The part of the target that this binder covers is a sheet edge with a mixed character. Its strands offer a greasy patch of isoleucine, leucine and alanine, next to two arginines with an acidic residue nearby. Loops rich in proline, with a few polar residues, form the rim. The target is the AgmX/PglI C-terminal domain-containing protein from Myxococcia, and the binder is a 93-residue minibinder. The structures and the verdicts on them were all computed, and no experiment stands behind either.

Target sequence: MTTTDRRAPVAMRLLAAWIWTAGVCGCGPATPPPEPPPPEPEEPAPPPISPACRAAAEQPPPSDVIDLRSTGPSAVAGRSRQVVREALEARKPRFRYCRDAAIREGADPSAGIALRFTIVPSGEVCEAEVLSNPSGSDTFAACVLAVLRGLAFGENARVGESDYRPAVRVIYAFQDTGVD

Starting binder sequence: MKITAAPEKKSDGSYFLLVIIEADGRLYILNQALNGKEITEKEKENLLKRLKQYLSEEKAEKAFKVLVKIIEEVLSKGPEEFWKNDKIFKVEV

Computed backbone of the complex, before any changes:
């Protein structure tokens, strides 16, 4: 089955011809130029905001909050605190990858990063944002936000006797317990 | 030292201030209840005591002054307006 992708490139990057000259003396033919590197695709447009996240942005903030740094009810707005915690814990290797990448770029992410996001009733993560990033690294922040946006939860449980399913706001901090 | 503070609403209708303090290479996160029309002296004493558990006395007193000012503004204007507009206070001290 052939996959049809109609994404048209907005603009091609300059085709750079890299010529690797072998040390050749005399009348030998010039080394053929290396094949130019493939054009880098133009950075894709940011993914479109899903209808659920667009709707969430037009509503007041969620009044149901799971703060993973404090004690709280086992369920909030039909979402299990433990399920949310476990999903974030399962992503710790990805958060550590973000931290290690930031270290390689010369940042110091050891204080961690404080985050806030919304889980809409369908389980999609919306409105992920950095509340505090002591490292000051935009790369670290962007990497961590991408991890959060990749989370998916199931549809929340009904709250009360109606089909009411409110969104939930989550407050989370990734902190490395490194030495010193 | 950087302080981030955001009014939040609980499902029971009460409000709190989410407080994140960046100091000494660490993050400290605490919640401060937003009750009534003004912060009481007992609430101020408790807030300062909690700050001193995390911060040096000098930094705790600086953070306390900033947070009391934010809390007083939020309570006087009503925490609902700040919560509805998703207001985040950010102060560098």
């Amino acid at each position: 089955m052939t996959t049809t992708d109609r994404r048209a490139p907005v603009a091609m990057r300059l085709l750079a011809a890299w010529i690797w000259t072998a040390g050749v003396c005399g009348c030998g033919p010039a080394t053929p130029p290396p094949e130019p590197p493939p054009p880098e695709p133009e950075e894709p447009a940011p993914p479109p905001i899903s209808p659920a996240c667009r709707a969430a942005a037009e509503q007041p903030p969620p009044s149901d909050v799971i703060d993973l740094r404090s004690t709280g009810p086992s369920a909030v707005a039909g979402r299990s605190r433990q399920v949310v915690r476990e999903a974030l814990e399962a992503r710790k290797p990805r958060f550590r990858y973000c931290r290690d990448a930031a270290i390689r770029e010369g940042a110091d992410p050891s204080a961690g990063i404080a985050l806030r996001f919304t889980i809409v009733p369908s389980g999609e993560v919306c409105e992920a944002e950095v509340l505090s990033n002591p490292s000051g690294s935009d790369t670290f922040a962007a990497c961590v936000l991408a991890v959060l946006r990749g989370l998916a939860f199931g549809e929340n449980a009904r709250v009360g006797e109606s089909d009411y399913r409110p969104a939930v706001r989550v407050i989370y901090a990734f902190q490395d317990t490194g030495v010193d | 030292m950087k302080i981030t503070a955001a009014p939040e609403k609980k499902s029971d209708g009460s409000y709190f201030l989410l407080v994140i303090i960046e100091a000494d290479g660490r993050l400290y996160i605490l919640n401060q209840a937003l009750n009534g029309k003004e912060i009481t002296e007992k609430e101020k004493e408790n807030l300062l005591k909690r700050l001193k558990q995390y911060l040096s006395e000098e930094k705790a007193e600086k953070a306390f002054k900033v947070l009391v000012k934010i809390i007083e503004e939020v309570l006087s204007k009503g925490p609902e307006e700040f919560w509805k507009n998703d207001k985040i206070f950010k102060v560098e001290v």

In the starting model, the binder's Glu8 and Asp86 both formed salt bridges with the target's Arg116 and Arg169. Binder residues Leu18, Ile20, Leu27 and Ile29 lay along the target's strands, while Lys9 and Trp83 covered the loop around Pro61 and Ser63. This design was the first current lead.

## Step 1: D86E

Asp86 sits in a binder loop. It rested against the target's Pro61 and formed salt bridges with Arg116 and Arg169, with the target's Glu129 close by as a like charge. The mutation kept the acid and lengthened its side chain.

D86E was predicted to be damaging, and the current lead stayed as it was. Glu86 kept Pro61 and both arginines, but now had two target acids nearby, Glu127 as well as Glu129. The added like charge may explain the drop.

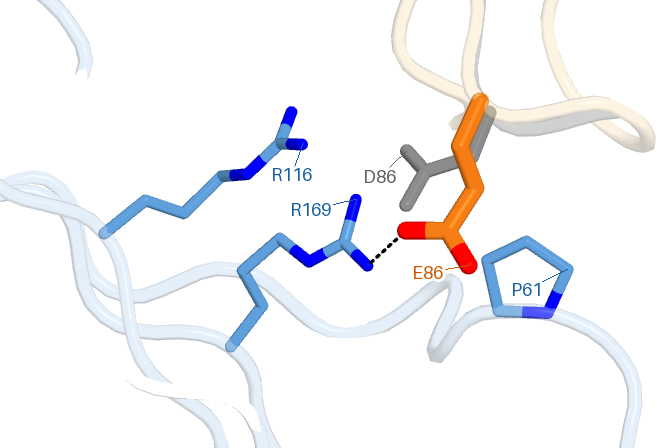
Close-up of D86E, with the old side chain in gray, the new one in orange and the target's Pro61, Arg116 and Arg169 in blue. Only one of the repeated predictions is pictured each time, with dashes for its possible hydrogen bonds; the discussion ignores those that don't recur across predictions.

## Step 2: E8L + W83Y

Glu8, on the binder's first strand, formed salt bridges with the target's Arg116 and Arg169. Trp83, on the third helix, lay against the target's Pro61 and Ser63. Here a neutral leucine replaced the acid, and a smaller aromatic replaced the tryptophan.

The pair was inferior by a wide margin, so neither mutation was carried forward. The model could no longer place either new side chain reliably. Losing a negative charge opposite two arginines is a likely contributor, but the two changes were made together and their shares can't be separated.

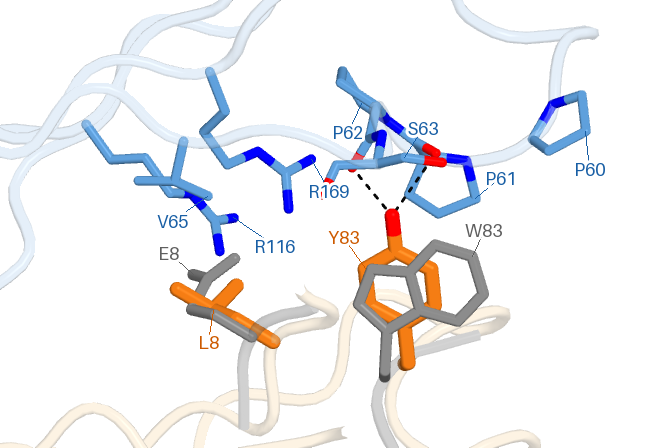
Close-up of E8L and W83Y beside the target's Pro60, Pro61, Pro62, Ser63, Val65, Arg116 and Arg169.

## Step 3: E22I

Glu22, on the binder's second strand, rested on the target's Pro134 at the rim of the site. The mutation put a branched, greasy side chain in place of a charged one.

By the score, this was far inferior to the current lead, which remained unchanged. No dependable placement emerged for Ile22, so there are no new contacts to read. The position may favor a polar side chain, though the contact with Pro134 alone doesn't explain so large a loss.

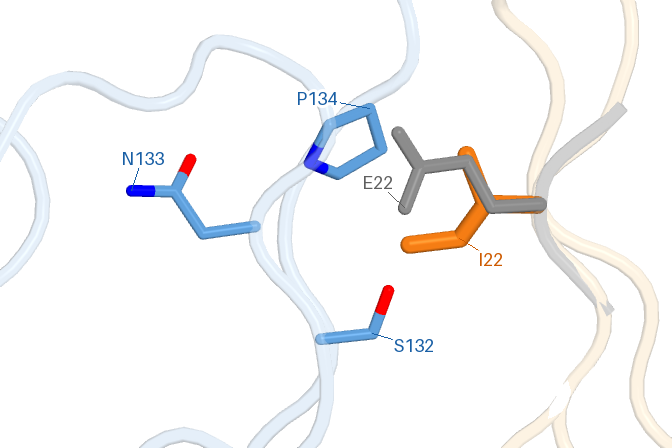
Close-up of E22I, the variant laid onto the earlier design's pose, with the target's Ser132, Asn133 and Pro134.

## Step 4: E22K + D86L

This step returned to two familiar positions. Glu22 still lay against the target's Pro134, and Asp86 still touched Pro61 while pairing with Arg116 and Arg169. Lysine reversed the charge at the first position, and leucine removed it at the second.

Together the mutations were predicted to be severely damaging, and the current lead was kept. The predicted binding arrangement became uncertain at both positions. Leucine can't form a salt bridge with the arginines, which probably hurt, but the contribution of E22K remains unknown.

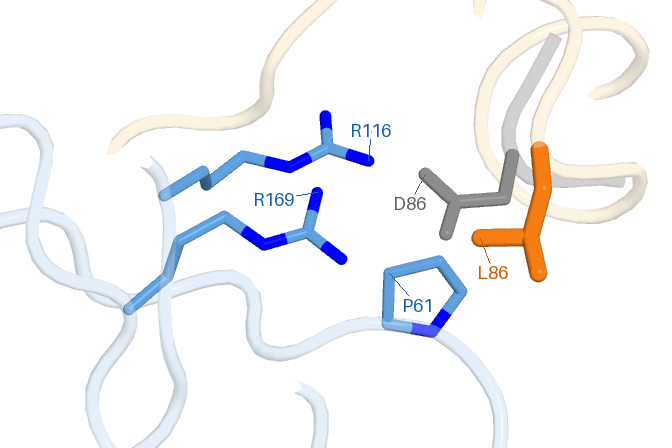
Close-up of D86L, the variant laid onto the earlier design's pose, with the target's Pro61, Arg116 and Arg169.

## Step 5: K10N + L30F

Lys10, on the binder's first strand, only grazed the target's Ser63. Leu30, on the third strand, had no lasting contact with the target. The mutations introduced a shorter, neutral polar side chain and an aromatic ring.

The double mutant was superior by the score and became the current lead. Asn10 still just reached Ser63, and Phe30 now brushed the target's Arg69. Nearby, the backbone of the binder's Ile29 gained a hydrogen bond to Arg69. Against that, Ile20 lost its packing on the target's Ala114, and the backbone of Leu27 lost its hydrogen bond to Gln175. The larger ring may have helped near Arg69, but the mixed contacts don't settle which mutation mattered.

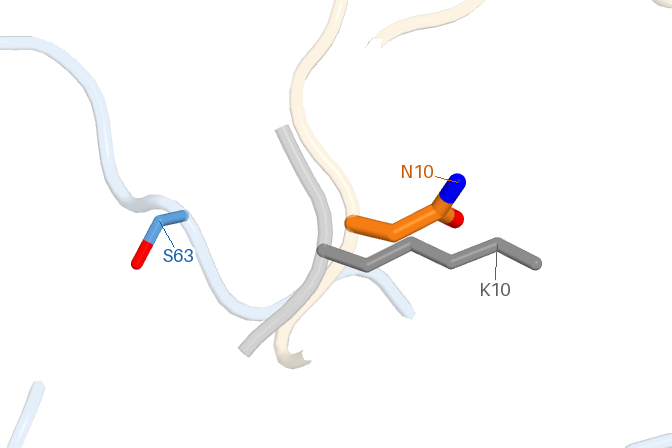
Close-up of K10N beside the target's Ser63.

## Step 6: I29S

Ile29 sits on the binder's third strand. In the current lead its side chain packed on the target's Arg69, and its backbone formed a hydrogen bond to the same residue. Serine is smaller and polar.

I29S was predicted to be strongly damaging and was dropped. Ser29 formed a hydrogen bond to Arg69, but both the earlier packing and the backbone bond were gone. A short polar side chain probably gives up too much greasy surface here, and the new bond did not make up for it.

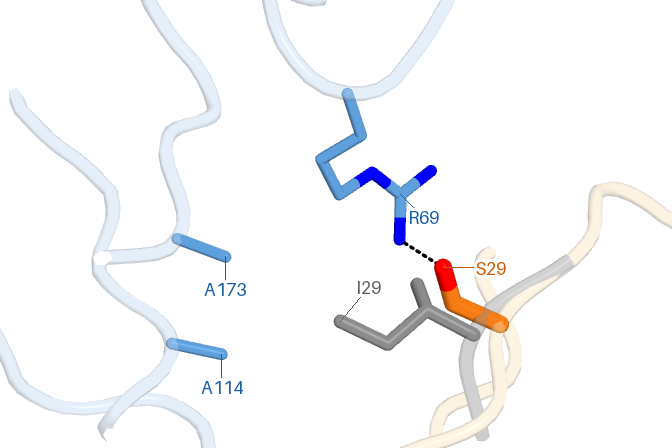
Close-up of I29S beside the target's Arg69, Ala114 and Ala173.

## Step 7: E72D + K84R

Glu72, on the binder's second helix, had no lasting contact with the target. Lys84, on the third helix, came just within reach of the target's Pro61. Both mutations kept the charge of the original residue.

This pair was predicted to be advantageous, so both mutations entered the current lead. Asp72 remained away from the target, while Arg84 skimmed Pro60 as well as Pro61. Arginine's larger side chain may offer a little more surface to the prolines, but such light contacts hardly account for the gain, and the two mutations weren't tested apart.

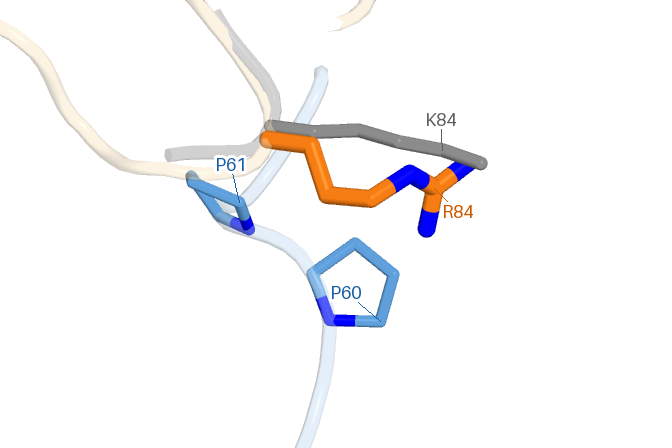
Close-up of K84R beside the target's Pro60 and Pro61.

## Step 8: I88L + K90M

Ile88, in a binder loop, lay at the margin of contact with the target's Arg116, Glu129 and Leu131. Lys90, on the fourth strand, lightly met Leu131. One greasy side chain replaced another at position 88, and a neutral one replaced the positive charge at 90.

The result was far inferior by the score, and the current lead was retained. Leu88 kept only its slight contact with Leu131, and Met90 had no steady contact at all. The thinner contact fits the direction of the result but seems too small to explain its size. Nor can the effect be assigned to one mutation.

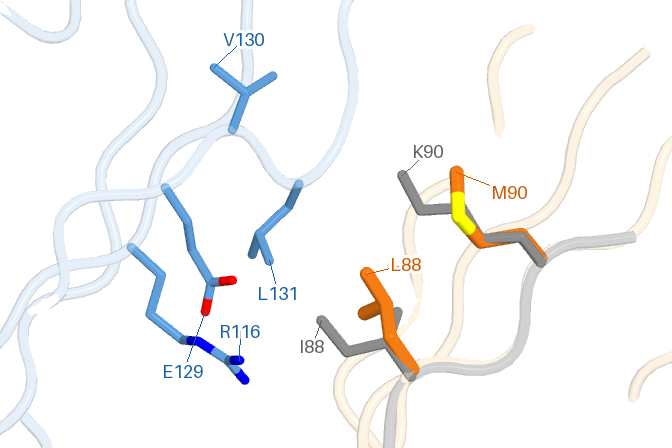
Close-up of I88L and K90M beside the target's Arg116, Glu129, Val130 and Leu131.

## Step 9: S56D + E73K

Ser56 lies in a binder loop and Glu73 on the second helix. Neither had a steady contact with the target. The first mutation added a negative charge, and the second turned a negative charge into a positive one.

The pair was predicted to be tolerated, scoring about the same as the current lead, which was not replaced. Asp56 and Lys73 also stayed clear of the target. That distance probably explains why the charge changes made so little difference.

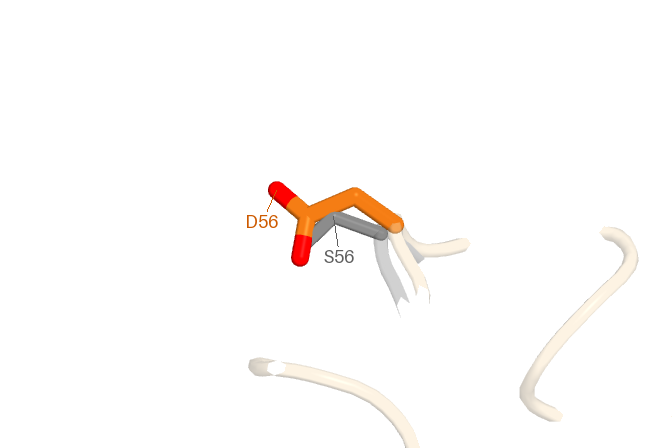
Close-up of S56D, with no target residue close enough to be drawn.

## Step 10: E22P + G25N

In the current lead, Glu22 formed a hydrogen bond to the target's Ser132 and packed on Ser132 and Pro134. Gly25, in the following loop, only skirted the target's Ala111. Proline and asparagine took their places.

This combination was inferior by the score and was set aside. Pro22 kept Pro134 but lost Ser132. Asn25 packed on Ser110, and its side chain formed hydrogen bonds to Ser110 and to the backbone of Ala111, while its own backbone bonded to Gln175. The binder's Thr4 also packed on Leu131 and formed a hydrogen bond to that residue's backbone. Proline's side chain can't replace glutamate's hydrogen bond, which may have weighed against the pair, yet the contacts gained elsewhere leave the verdict only partly explained.

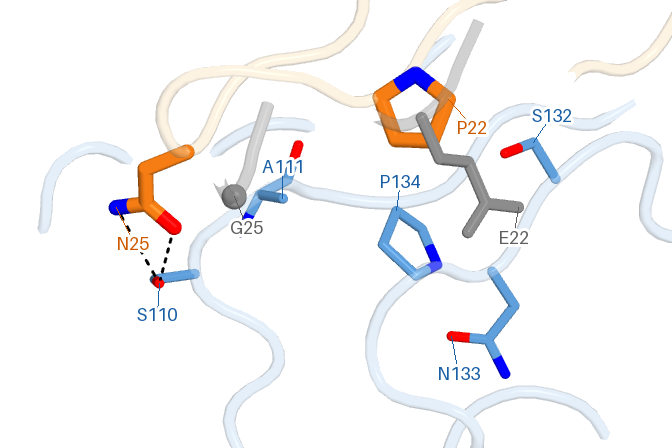
Close-up of E22P and G25N beside the target's Ser110, Ala111, Ser132, Asn133 and Pro134.

## Step 11: E8D + F30L

Glu8 was still paired with the target's Arg116 and Arg169, and Phe30 still brushed Arg69. Aspartate kept the acid but shortened its reach. The second mutation restored the leucine of the starting design.

The double mutant was predicted to be highly damaging, leaving the current lead in place. Neither new residue could be positioned with any certainty. The shorter acid may reach the arginines less well, but the simultaneous change at position 30 prevents a firm assignment.

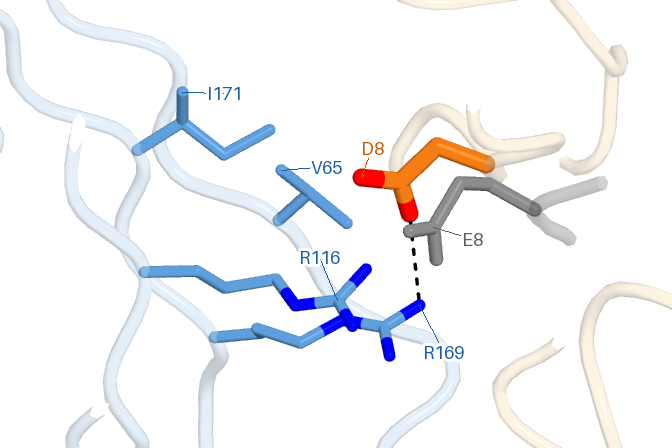
Close-up of E8D beside the target's Val65, Arg116, Arg169 and Ile171.

## Step 12: I20L

Ile20, on the binder's second strand, packed on the target's Leu131. The mutation exchanged it for a side chain of the same size and similar greasiness but different branching.

Despite that similarity, I20L was far inferior by the score and wasn't adopted. Leu20 still packed on Leu131 and added Ser132. The listed contacts therefore don't explain the loss. Side-chain shape may matter here, since size and polarity barely changed.

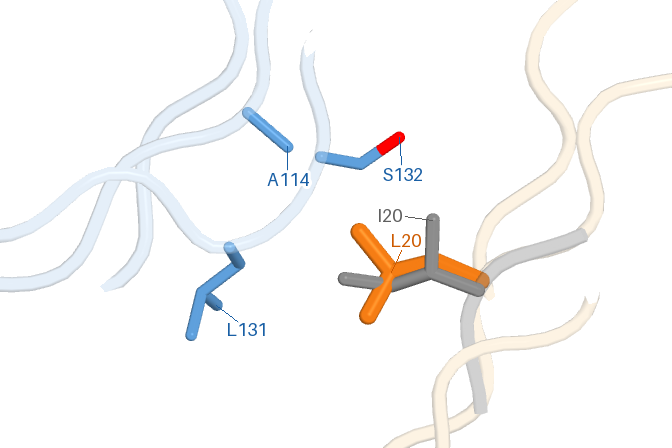
Close-up of I20L beside the target's Ala114, Leu131 and Ser132.

## Step 13: T4Q

Thr4, near the start of the binder's first strand, made slight contact with the target's Leu131. Glutamine is longer and carries a polar amide.

T4Q was predicted to be very damaging, and Thr4 was kept. The model lost confidence in how Gln4 would sit against the target. A longer polar side chain may suit the area beside a leucine poorly, although the modest original contact gave little warning of such a large effect.

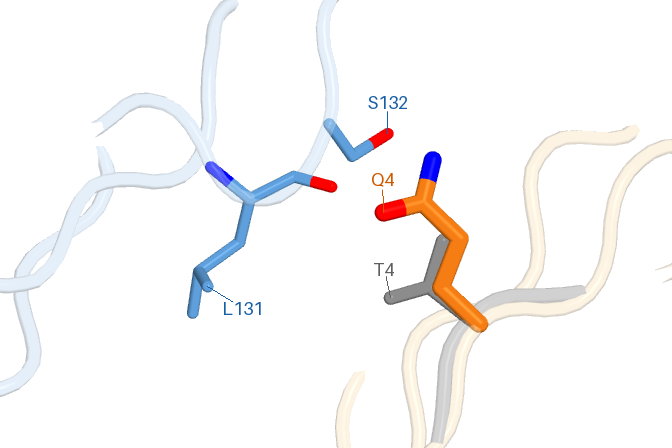
Close-up of T4Q, the variant laid onto the earlier design's pose, with the target's Leu131 and Ser132.

## Step 14: E8M + E22D

Both of these glutamates had polar partners on the target. Glu8 formed salt bridges with Arg116 and Arg169, while Glu22 bonded to Ser132 and packed on Ser132 and Pro134. Methionine removed the charge at position 8, and aspartate shortened the acid at 22.

The score placed the pair far below the current lead, which stood unchanged. The predicted pose was unreliable for both replacements. Methionine can't pair with the arginines as glutamate does, a plausible cause of some of the loss, but the effect of E22D alone can't be read from this step.

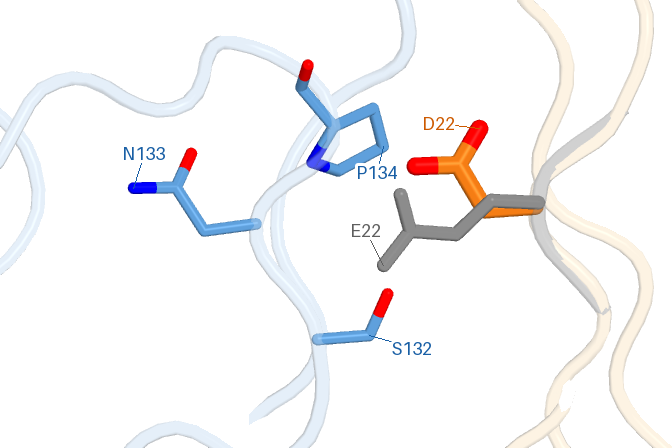
Close-up of E22D, the variant laid onto the earlier design's pose, with the target's Ser132, Asn133 and Pro134.

## Step 15: L18Y

Leu18, on the binder's second strand, packed on the target's Ile171. Tyrosine brought an aromatic ring and a polar hydroxyl group.

L18Y was predicted to be damaging, so Leu18 remained. Tyr18 packed on both Leu131 and Ile171, which gave it more partners than the leucine had. The bulkier, partly polar side chain may nevertheless fit this greasy area less comfortably.

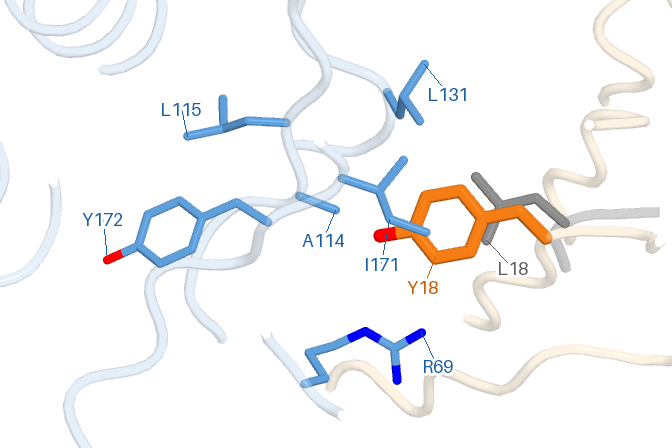
Close-up of L18Y beside the target's Arg69, Ala114, Leu115, Leu131, Ile171 and Tyr172.

## Step 16: I29M

Ile29 was still packing on the target's Arg69, with its backbone bonded to the same residue. Methionine stayed greasy but was longer and unbranched.

This mutation was superior by the score and was carried into the current lead. Met29 kept the backbone hydrogen bond and the packing on Arg69, and also packed on Ala114. Its longer greasy side chain probably accounts for the added contact, and perhaps for the predicted gain.

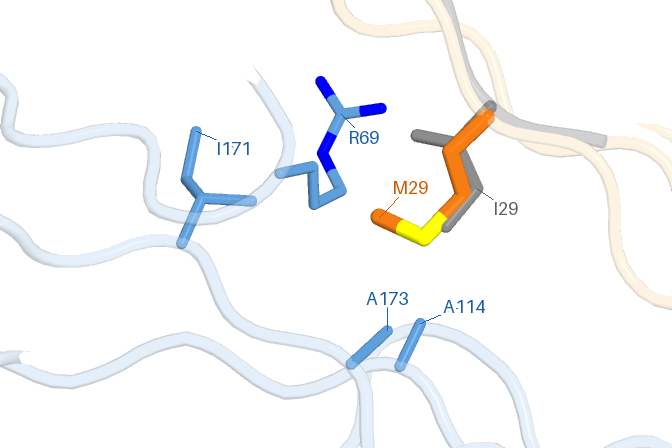
Close-up of I29M beside the target's Arg69, Ala114, Ile171 and Ala173.

## Step 17: A6V + L18M

Ala6, on the binder's first strand, sat just within touching distance of the target's Arg116. Leu18 packed on Ile171. Valine added bulk at position 6, and methionine put a longer greasy side chain at 18.

The two together were predicted to be markedly damaging, and neither was kept. Val6 still had only a slight contact with Arg116, while Met18 packed on Leu131 as well as Ile171. Elsewhere, the binder's Leu27 lost its packing on Ala114. The extra bulk may have disturbed neighboring contacts, but the cause can't be traced to either mutation.

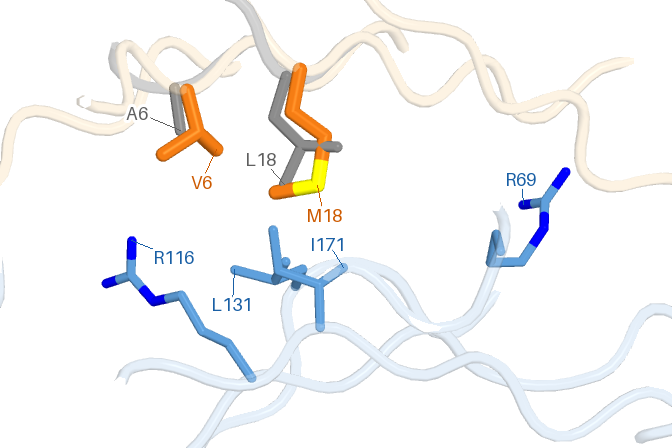
Close-up of A6V and L18M beside the target's Arg69, Arg116, Leu131 and Ile171.

## The final design

The best design overall was the lead from step 16, carrying K10N + L30F + E72D + K84R + I29M. It was far superior to the starting design by the score, with a confidently predicted interface.

Final binder sequence: MKITAAPEKNSDGSYFLLVIIEADGRLYMFNQALNGKEITEKEKENLLKRLKQYLSEEKAEKAFKVLVKIIDEVLSKGPEEFWRNDKIFKVEV

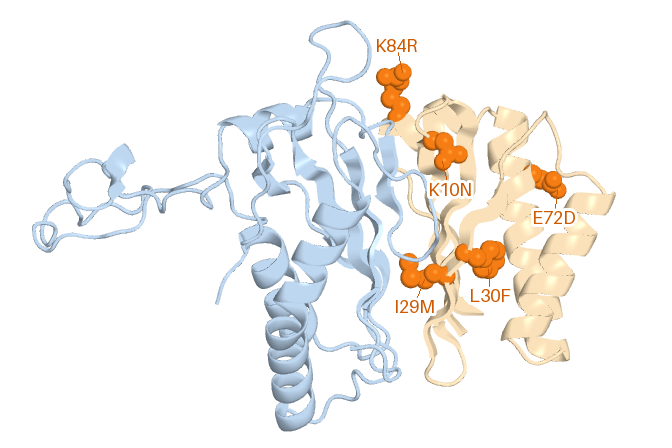
The whole final complex, with the target in pale blue, the binder in pale orange and the side chains that differ from the start as orange spheres.

## What this target wants from a binder

The predictions favor acids opposite the target's Arg116 and Arg169. At position 86, aspartate was preferred to the longer glutamate, and the target's own acids nearby argue against adding more negative charge than needed. At position 8, glutamate is the safest choice: leucine, aspartate and methionine all came with large predicted losses, though always alongside another mutation.

The strands call for greasy side chains of the right shape. The predictions favor leucine at 18, isoleucine at 20 and methionine at 29, where serine fared badly. More contacts did not guarantee a better score: Tyr18 and Leu20 each touched more of the target and still ranked lower. Leu27, never mutated, also packs on this surface in the final model.

At the rim, glutamate at 22 is favored, as it can bond to Ser132 and rest by Pro134. Isoleucine failed there on its own, while lysine, proline and aspartate were tested only in pairs. Threonine is favored over glutamine at 4. Trp83 covers the proline loop with Lys9, and its one replacement, tyrosine, came with the loss of Glu8. Asn31, also untested, bonds to Asp67 and Arg69 in the final model, so keeping it is prudent.

Away from the contact surface there is more freedom, as S56D + E73K suggests. The main things to avoid are lost charge opposite the arginines, small polar side chains on the greasy strands, and the assumption that a similar residue will be a safe substitute.